Look first at a histidine on a loop of our target, an imm11 family protein from Stappiaceae, or possibly one domain of it. Its ring can both pack and hydrogen-bond, and our 75-residue minibinder approaches it from a loop and a helix at once. Everything I say about structures and binding comes from computation, and none of it has been measured.

Here is the target: MVWAIKFEVSDRNNPGFKLDPFDDRPSPSRSYGFSKGFWVDPSRQPKSAQQTTKKLVHDVFPLPGLNAVRQRFKDLVEEFEPGVHQFFPIDLRDKQGEPIGDNFYIFNCMVSMDAVLAKETGLELKHPPGEPPEYYFEAIFGRGEKVFISRPQIKGHHLWMGLHIRPHGSWVFVSDEFFAAIKKQKIKYLRSHPLHEAEIPWVAEDQIKPILDWEASQPFEKWCGASRLRKNILDQRGKLEL

And here is the starting binder: MSFRELEEELERFMKEQGIDHSMLTESEMREFLEKLGLDPDQIDELVEYAFFNSFSGYVDTEDVVQIVYQVAFSR

Here is the predicted structure of the unmutated complex.
Amino acid sequence: MVWAIKFEVSDRNNPGFKLDPFDDRPSPSRSYGFSKGFWVDPSRQPKSAQQTTKKLVHDVFPLPGLNAVRQRFKDLVEEFEPGVHQFFPIDLRDKQGEPIGDNFYIFNCMVSMDAVLAKETGLELKHPPGEPPEYYFEAIFGRGEKVFISRPQIKGHHLWMGLHIRPHGSWVFVSDEFFAAIKKQKIKYLRSHPLHEAEIPWVAEDQIKPILDWEASQPFEKWCGASRLRKNILDQRGKLEL
Amino acid sequence: MSFRELEEELERFMKEQGIDHSMLTESEMREFLEKLGLDPDQIDELVEYAFFNSFSGYVDTEDVVQIVYQVAFSR
């Protein structure tokens, strides 16, 4: 079993924060798609925020455009994948301006890979127009359809983001072992959806061929952000002895 | 406006615009926020939150709803 998780977005449970001013200049360091599985510049992230409601501040919750976590969630991630992901300290204050007890971090998942089986799941290619254009396969949760994921592809991974084959929104895929640890720690207010493991290797020519065909017809400068990111990941892996 | 009402408004907007995917451009997001009657300064703030980390020129619709609710409608 594999799970997709997302931080709570409901009216009743959203703690509500306003970010203090921070450096939001466009970053040449490729801050693409925060929580999309690649490195973001720590120096450009918010450093503090103030709660706009009196609601309970959970272990995991959204900030405007970001994901925040308490120390114990960070510790759990580091137990499973030490040194892999980014955590940026952030000072949080309650509605009265008093410090909220604990250490809080902005969380960025640093693993970007496709493991969802678009072909076997029967997913549609989406290609909204734009500059650059975007091409992806969209996984939809909660429609009763099974979403299949490649067991060989996910081996040794506990947290990752989709790249070309992804749910809409900022869902993180997690191993069954990590999800069980979330439950054991009683970390609540996560949306979750199960995925079904299949013993089918993830092969790009079988899963994202229309995207590969489009790339072959275009110069790199015209590729969508996900395609450029995939190339950068592959180039980096080609330098590593893994 | 509740989180669910905001979701429904975005869904109606997307249907009206013929958007059959789960992402918005900056222009589409601005148009949606103008339809909600938000002040120009608040629209600028919301767009900054949504796009400061984007390479693609798109933002996921669930993230739009979350950001807009947190900043404009959460009390």
């Amino acid at each position: 079993m594999v799970w997709a998780i997302k931080f709570e977005v409901s009216d009743r449970n959203n703690p509500g924060f306003k970010l203090d001013p921070f450096d939001d200049r466009p970053s040449p360091s490729r801050s693409y798609g925060f929580s999309k599985g690649f490195w973001v510049d720590p120096s450009r992230q918010p450093k503090s925020a103030q709660q706009t409601t009196k609601k309970l501040v959970h272990d995991v919750f959204p900030l405007p455009g970001l994901n925040a976590v308490r120390q114990r969630f960070k510790d759990l991630v580091e137990e499973f994948e030490p040194g892999v992901h980014q955590f940026f300290p952030i000072d949080l204050r309650d509605k009265q301006g008093e410090p909220i007890g604990d250490n809080f971090y902005i969380f960025n998942c640093m693993v970007s890979m496709d493991a969802v089986l678009a072909k076997e799941t029967g997913l549609e290619l989406k290609h909204p127009p734009g500059e650059p254009p975007e091409y992806y396969f969209e996984a939809i949760f909660g429609r009763g359809e099974k979403v299949f994921i490649s067991r060989p592809q996910i081996k040794g991974h506990h947290l990752w983001m989709g790249l070309h084959i992804r749910p809409h929104g900022s869902w993180v895929f997690v191993s069954d072992e990590f999800f069980a640890a979330i439950k054991k720690q009683k970390i609540k207010y996560l949306r979750s959806h199960p995925l079904h493991e299949a013993e089918i290797p993830w092969v790009a020519e079988d899963q994202i061929k229309p995207i590969l065909d489009w790339e072959a017809s275009q110069p790199f400068e015209k590729w969508c952000g996900a395609s450029r990111l995939r190339k950068n990941i592959l180039d980096q892996r080609g330098k590593l002895e893994l | 406006m509740s989180f669910r009402e905001l979701e429904e408004e975005l869904e109606r907007f997307m249907k009206e615009q013929g958007i059959d995917h789960s992402m918005l451009t900056e222009s589409e997001m601005r148009e949606f926020l103008e339809k909600l009657g938000l002040d120009p300064d608040q629209i600028d703030e919301l767009v900054e939150y949504a796009f400061f980390n984007s390479f693609s020129g798109y933002v996921d619709t669930e993230d739009v709803v979350q950001i807009v609710y947190q900043v404009a409608f959460s009390r």

Each trial mutates the best design so far, which I call the reference.

We begin with p.Tyr58Gly. What it does, basically, is reduce predicted binding. In the reference, this loop tyrosine lies against the target's Pro128 and Glu134 and hydrogen-bonds to the backbone of Pro129 and Gly130. With glycine, no reliable complex emerges, perhaps because the ring is gone and the loop is floppier.

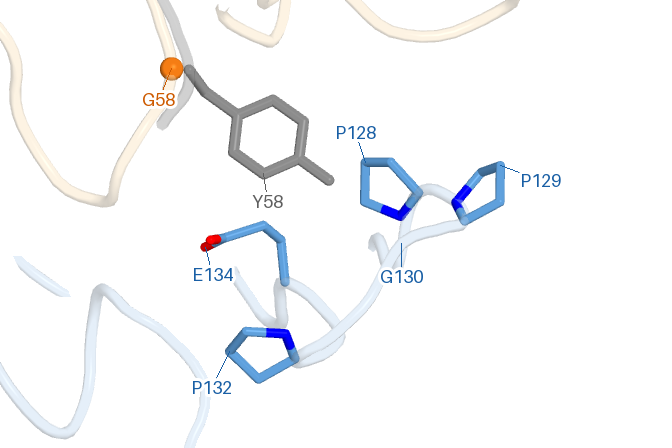
The p.Tyr58Gly site with target Pro128, Pro129, Gly130 and Glu134, showing the old side chain in gray, the new in orange and target residues in blue. The close-ups each come from a single predicted structure, whose polar contacts are dashed; a bond that most other predictions lack is treated as absent in the text.

Against the target, p.Phe3Tyr, p.Ser22Gly, p.Asn53Asp and p.Arg75His together make for a worse predicted binder. Phe3, in helix 1, rests on target Val9. In the binder's loops, Ser22 hydrogen-bonds to target Glu138, Asn53 meets target Phe34, and Arg75 hardly engages. Glycine gives up the serine's hydroxyl and aspartate puts a charge by an aromatic ring, but without a dependable structure I can't assign blame.

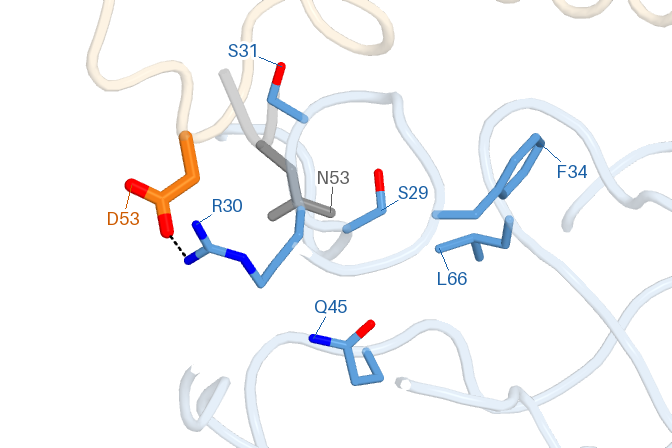
The p.Asn53Asp site with target Arg30, Phe34 and Gln45.

Now imagine the target with a variant carrying p.Phe3Tyr, p.Glu45Lys, p.Asn53Gly and p.Tyr58Ser: it is predicted to associate about as readily as the reference. Tyr3 keeps target Val9 and adds Ser10, while position 45, in helix 3, loses a faint touch on target Lys18. Gly53 and Ser58 only graze the target, though binder Met23 now reaches its Pro128. So Tyr58 is replaceable in this company, possibly through compensation. We keep the starting design.

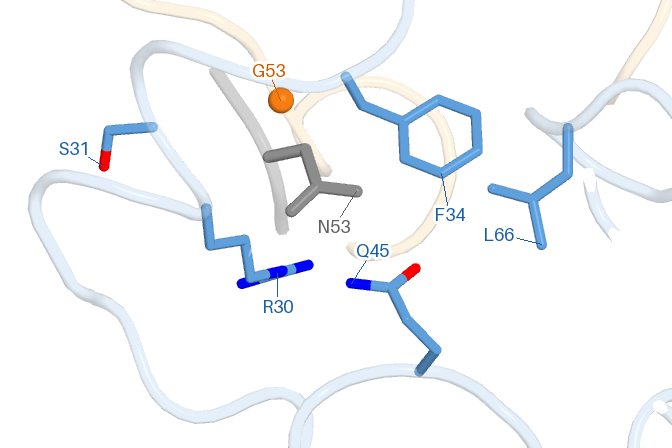
The p.Asn53Gly site with target Arg30, Ser31 and Phe34.

Next come p.Thr25Asn, p.Phe55Glu, p.Gln66Glu and p.Arg75Gln. Of the two, reference and variant, the better predicted binder is the variant. In helix 4, Gln66 lies against target Val9 and Pro62; glutamate keeps Val9 and forms salt bridges with Lys6 and Arg191. Loop residue 55 largely lets go of target Phe38, Asn25 and Gln75 make no lasting contact, and binder Phe3 disengages. An acid facing basic residues is a plausible explanation, though nothing isolates it. All four mutations go into the new reference.

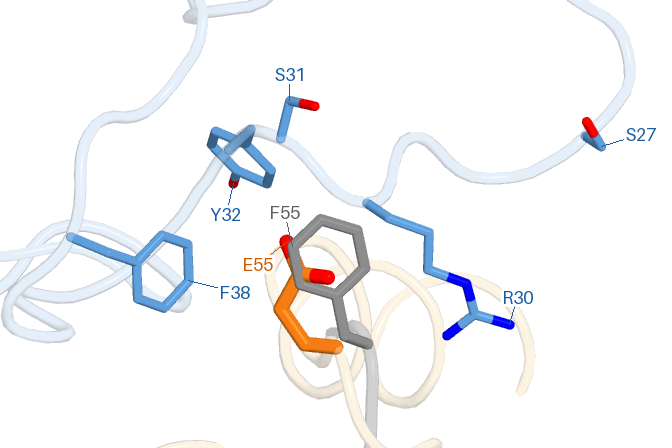
The p.Phe55Glu site with target Arg30, Ser31 and Phe38.

What p.Met23Tyr, p.Tyr58Arg, p.Glu66His and p.Ser74Asp do together is sharply reduce predicted binding, leaving no trustworthy pose. In the reference, loop residue Met23 leans on target Tyr136, and Ser74, near the binder's end, hydrogen-bonds to target Asn14. Histidine cannot supply Glu66's negative charge, and arginine lacks Tyr58's ring for the target's prolines. Any of these changes could contribute.

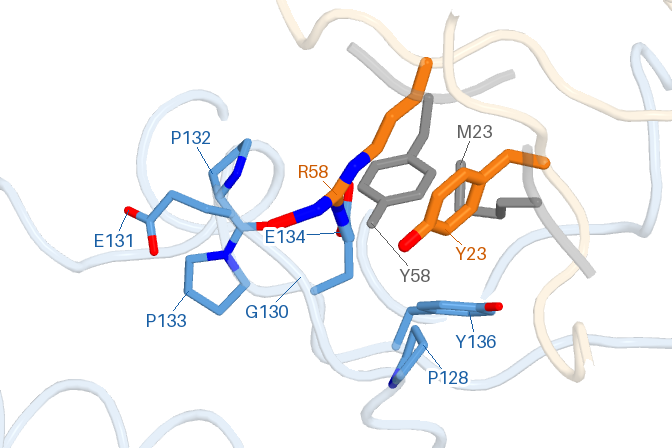
The p.Tyr58Arg and p.Met23Tyr sites with target Pro128, Glu134 and Tyr136.

Against the target, p.Thr61His makes for an essentially unchanged binder in the prediction. This helix 4 position faces our opening histidine, His168, and trades a hydrogen bond to it for packing. Binder Asp60 gains contacts, while Glu66 loses its bridge to target Arg191. The exchanges seem to cancel, and the reference stays.

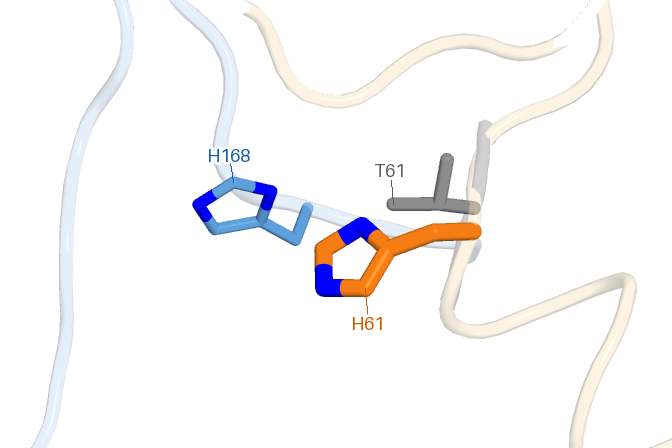
The p.Thr61His site with target His168.

With p.Asn53Ser, p.Glu55Val, p.Asp63Lys and p.Ser74Lys, the binder is expected to associate far less readily than the reference. Asp63, in helix 4, pairs with target Lys6 and hydrogen-bonds to Ser170, so a lysine there would face a like charge. That is my suspect, but the contacts of Asn53 with target Tyr32 and Gly33, and of Ser74 with target Asn14, are also at stake; Glu55 only brushes the target. No credible complex is available to settle it.

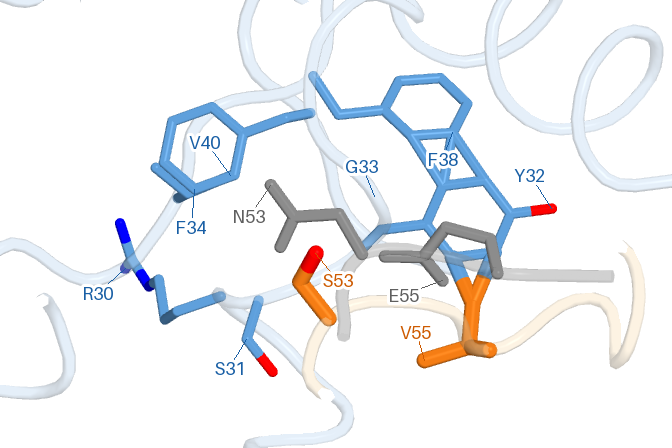
The p.Asn53Ser and p.Glu55Val sites with target Tyr32, Gly33 and Phe38.

Between the reference and p.Phe51Gln, the better predicted binder is the reference, by a wide margin. Phe51, in helix 3, contacts target Arg30 only through a backbone hydrogen bond, which glutamine could also make. The contacts therefore don't explain why the pose becomes uncertain. Perhaps the ring supports the binder's own fold.

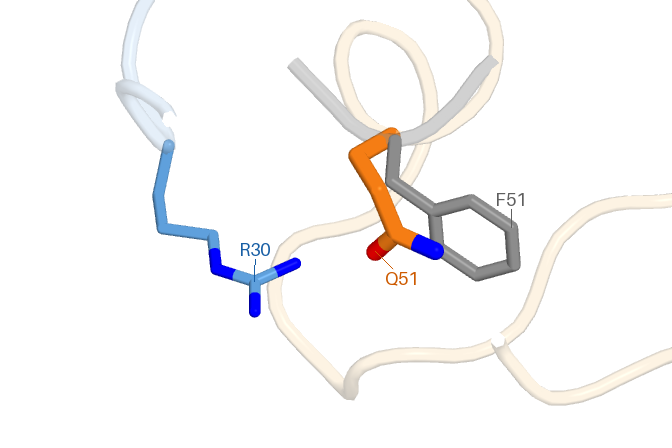
The p.Phe51Gln variant laid onto the earlier pose, with target Arg30.

The combined effect of p.Tyr58Phe, p.Asp60Glu, p.Glu62Asn and p.Glu66Ile is a steep drop in predicted binding, with no convincing pose. Binder Glu62 and Glu66 both pair with target Arg191, and Glu66 with Lys6 too, so neutralizing both plausibly strips helix 4 of much of its attraction. But position 58 also loses its hydroxyl, and loop residue 60 grows longer against target Gly169.

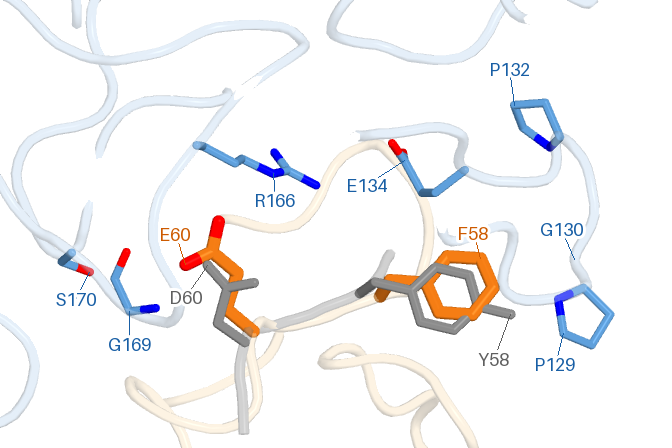
The p.Tyr58Phe and p.Asp60Glu sites with target Pro129, Glu134 and Gly169.

Against the target, p.Asn53Leu makes for a worse predicted binder. The asparagine sits against target Tyr32 and Gly33, hydrogen-bonding to the latter's backbone. Leucine's side chain can't do that, and its placement is uncertain. Since glycine passed in an earlier combination, the trouble may be greasy bulk as much as a missing bond.

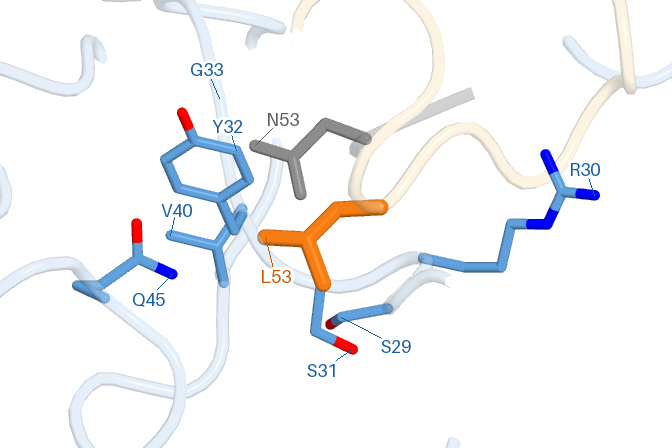
The p.Asn53Leu variant laid onto the earlier pose, with target Tyr32 and Gly33.

Offer the target p.Glu26Pro, and it is predicted to associate less readily than the reference, with no firm pose. Glu26 has no lasting target contact, so the interface gives us no explanation. It does sit in helix 2, where proline might disturb the backbone.

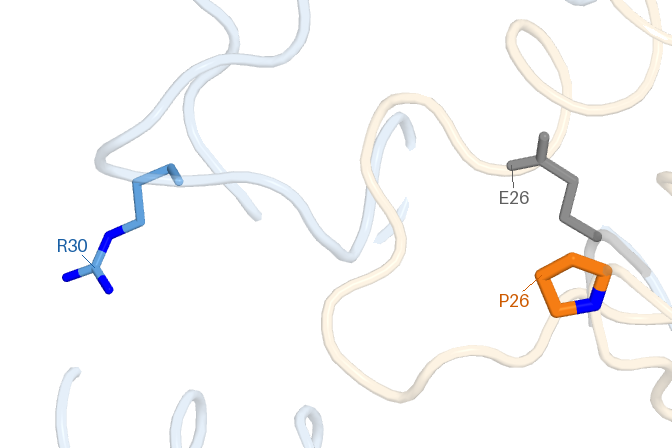
The p.Glu26Pro site with target Arg30.

Of the reference and p.Glu62Ile, the better predicted binder is neither; they come out about level. Isoleucine gives up the salt bridge to target Arg191 but still nestles against His168 and adds Gly169. Binder Asp63 and Glu66 also lose bridges, to target Lys6 and Arg191 respectively. Apparently packing can stand in for charge here. We keep the glutamate.

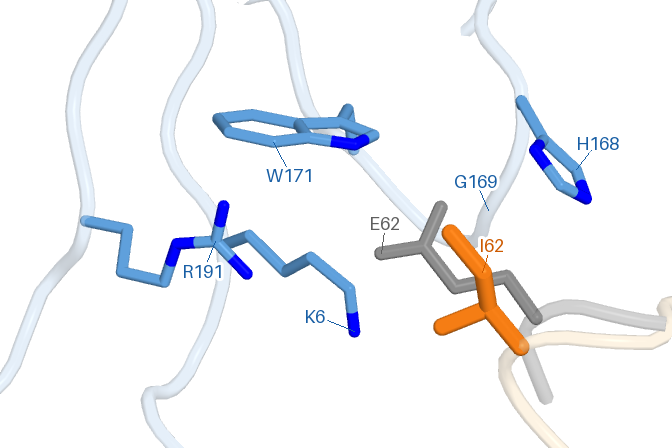
The p.Glu62Ile site with target Lys6, His168, Gly169 and Arg191.

What p.Glu45Ser does, basically, is weaken predicted binding. In this reference, Glu45 forms a salt bridge with target Lys18, whereas the short, neutral serine holds nothing. Binder Asp63 and Glu66 lose bridges too, although Glu62 gains one. The Lys18 pairing may matter only in this setting, since the earlier combination with lysine at 45 broke even when that contact was faint.

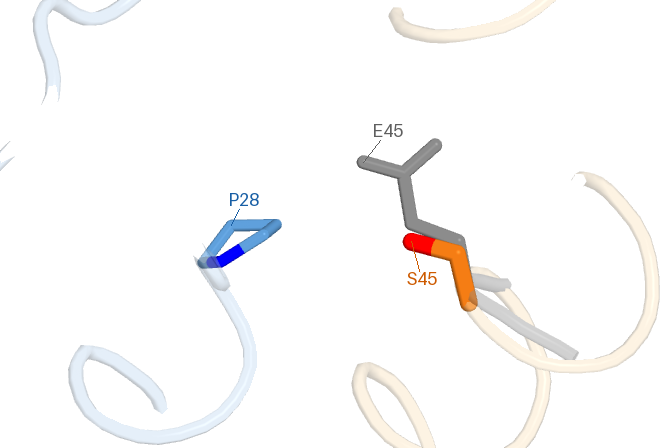
The p.Glu45Ser site, with the old binder laid onto the new pose, and target Pro28.

Against the target, p.His21Ile makes for a much worse predicted binder. This loop histidine rests on target Pro128, and with isoleucine no secure pose is found. A flat ring may suit the proline's face better than a branched chain does, or the binder's loop may change shape.

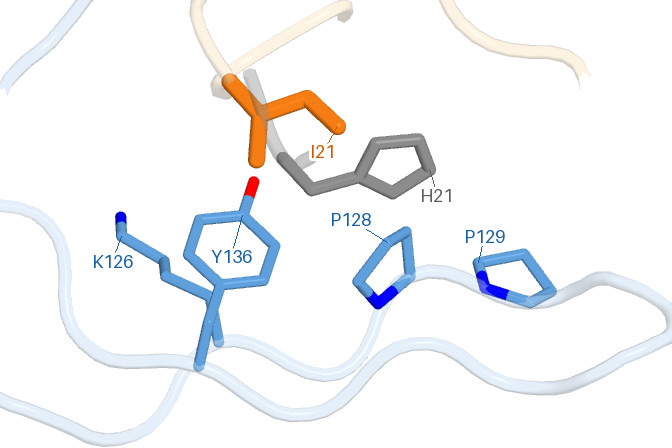
The p.His21Ile site with target Lys126, Pro128 and Tyr136.

Offer the target p.Glu48Phe, and it is predicted to associate far more readily than the reference. Glu48, in helix 3, has no stable partner, and in the starting design it sits near a like charge, target Asp24. Phenylalanine settles against target Phe22 and Asp24. Elsewhere, binder Asn53 gains a hydrogen bond to target Gln45, and Ser56 releases target Glu134. Replacing an idle acid with a ring beside another ring probably accounts for the gain. This variant becomes the reference.

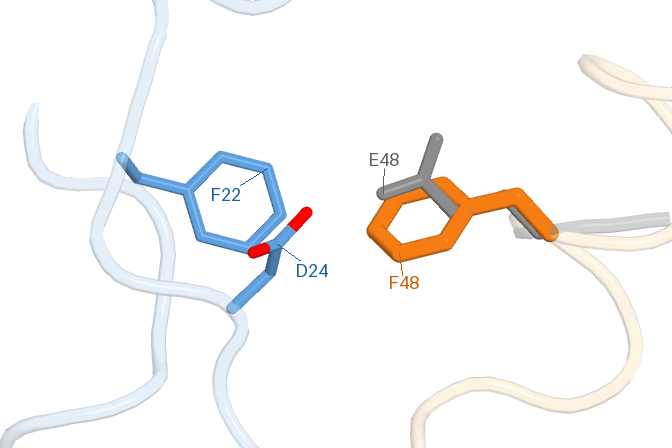
The p.Glu48Phe site with target Phe22 and Asp24.

Of the reference and p.Phe52Ile, the better predicted binder is the reference, by far. Phe52, in the loop after helix 3, fits against target Phe22 and Leu66; isoleucine meets Tyr32 instead. Binder Phe48 also loses target Phe22, and new contacts elsewhere don't make up for it. I infer that the two binder rings work together, and that being hydrophobic isn't enough.

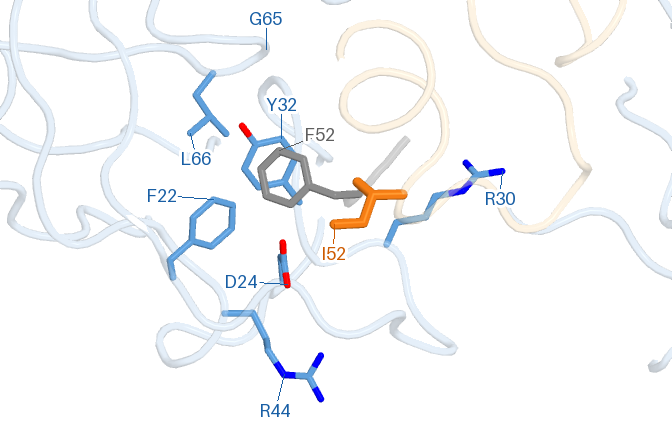
The p.Phe52Ile site with target Phe22, Tyr32 and Leu66.

What p.Met23Gly, p.Tyr49Gly, p.Tyr58Phe and p.Tyr69Met do together is greatly reduce predicted binding, with no well-defined complex. The glycines remove Met23's cover over target Phe34 and Tyr136, and Tyr49's, from helix 3, over target Leu19 and Pro64. In helix 4, methionine lacks the hydroxyl that Tyr69 offers target Asp11. Position 58 keeps a ring. Lost packing is a likely cause, but we can't apportion it.

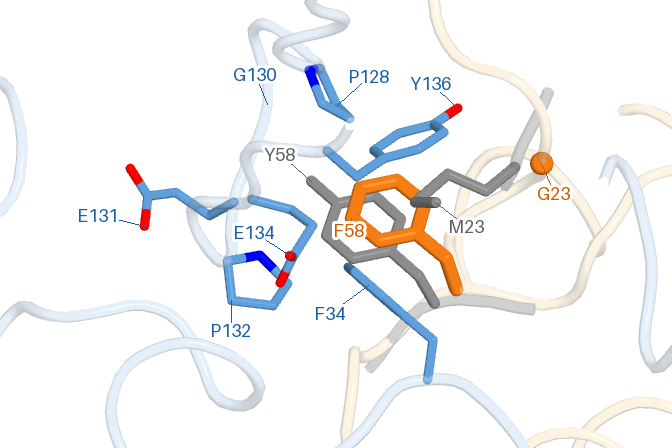
The p.Tyr58Phe and p.Met23Gly sites, laid onto the earlier pose, with target Phe34, Pro128 and Tyr136.

So the best design carries p.Thr25Asn, p.Glu48Phe, p.Phe55Glu, p.Gln66Glu and p.Arg75Gln. It is predicted to bind far better than the start, with a confidently modelled interface in which Glu55 now pairs with target Arg30.

Here is its sequence: MSFRELEEELERFMKEQGIDHSMLNESEMREFLEKLGLDPDQIDELVFYAFFNSESGYVDTEDVVEIVYQVAFSQ

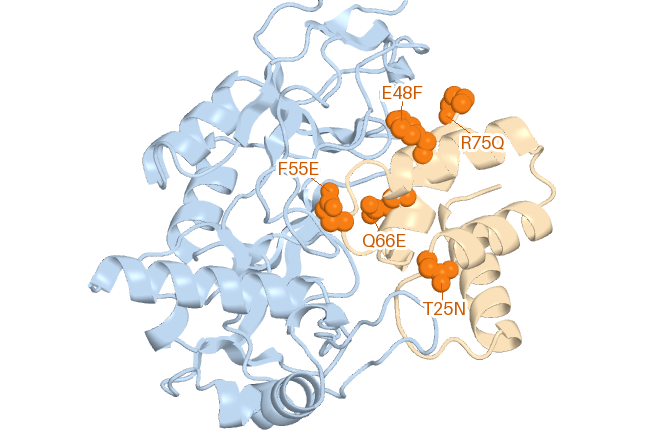
The whole final complex, with the target pale blue, the binder pale orange and side chains that differ from the start as orange spheres.

What, then, does this target want? The predictions favor aromatic rings at binder positions 48 and 52, around target Phe22, and histidine at 21 against target Pro128. They favor keeping Tyr58 on that same target loop, though serine passes in one combination. Binder Met23 and Tyr49 supply further packing, but are never tested alone.

Toward target Lys6 and Arg191, the predictions lean to acids at binder positions 63 and 66, on evidence from combined mutations. Beside target His168 there is latitude: threonine or histidine at binder position 61, and glutamate or isoleucine at 62. They also favor keeping the binder's Glu45, Phe51 and Asn53.

And on the binder, they argue against swapping the rings at 21 and 52 for isoleucine, putting leucine at 53, glycine at 58 or proline at 26, and, more tentatively, turning a positive charge toward the target's basic patch.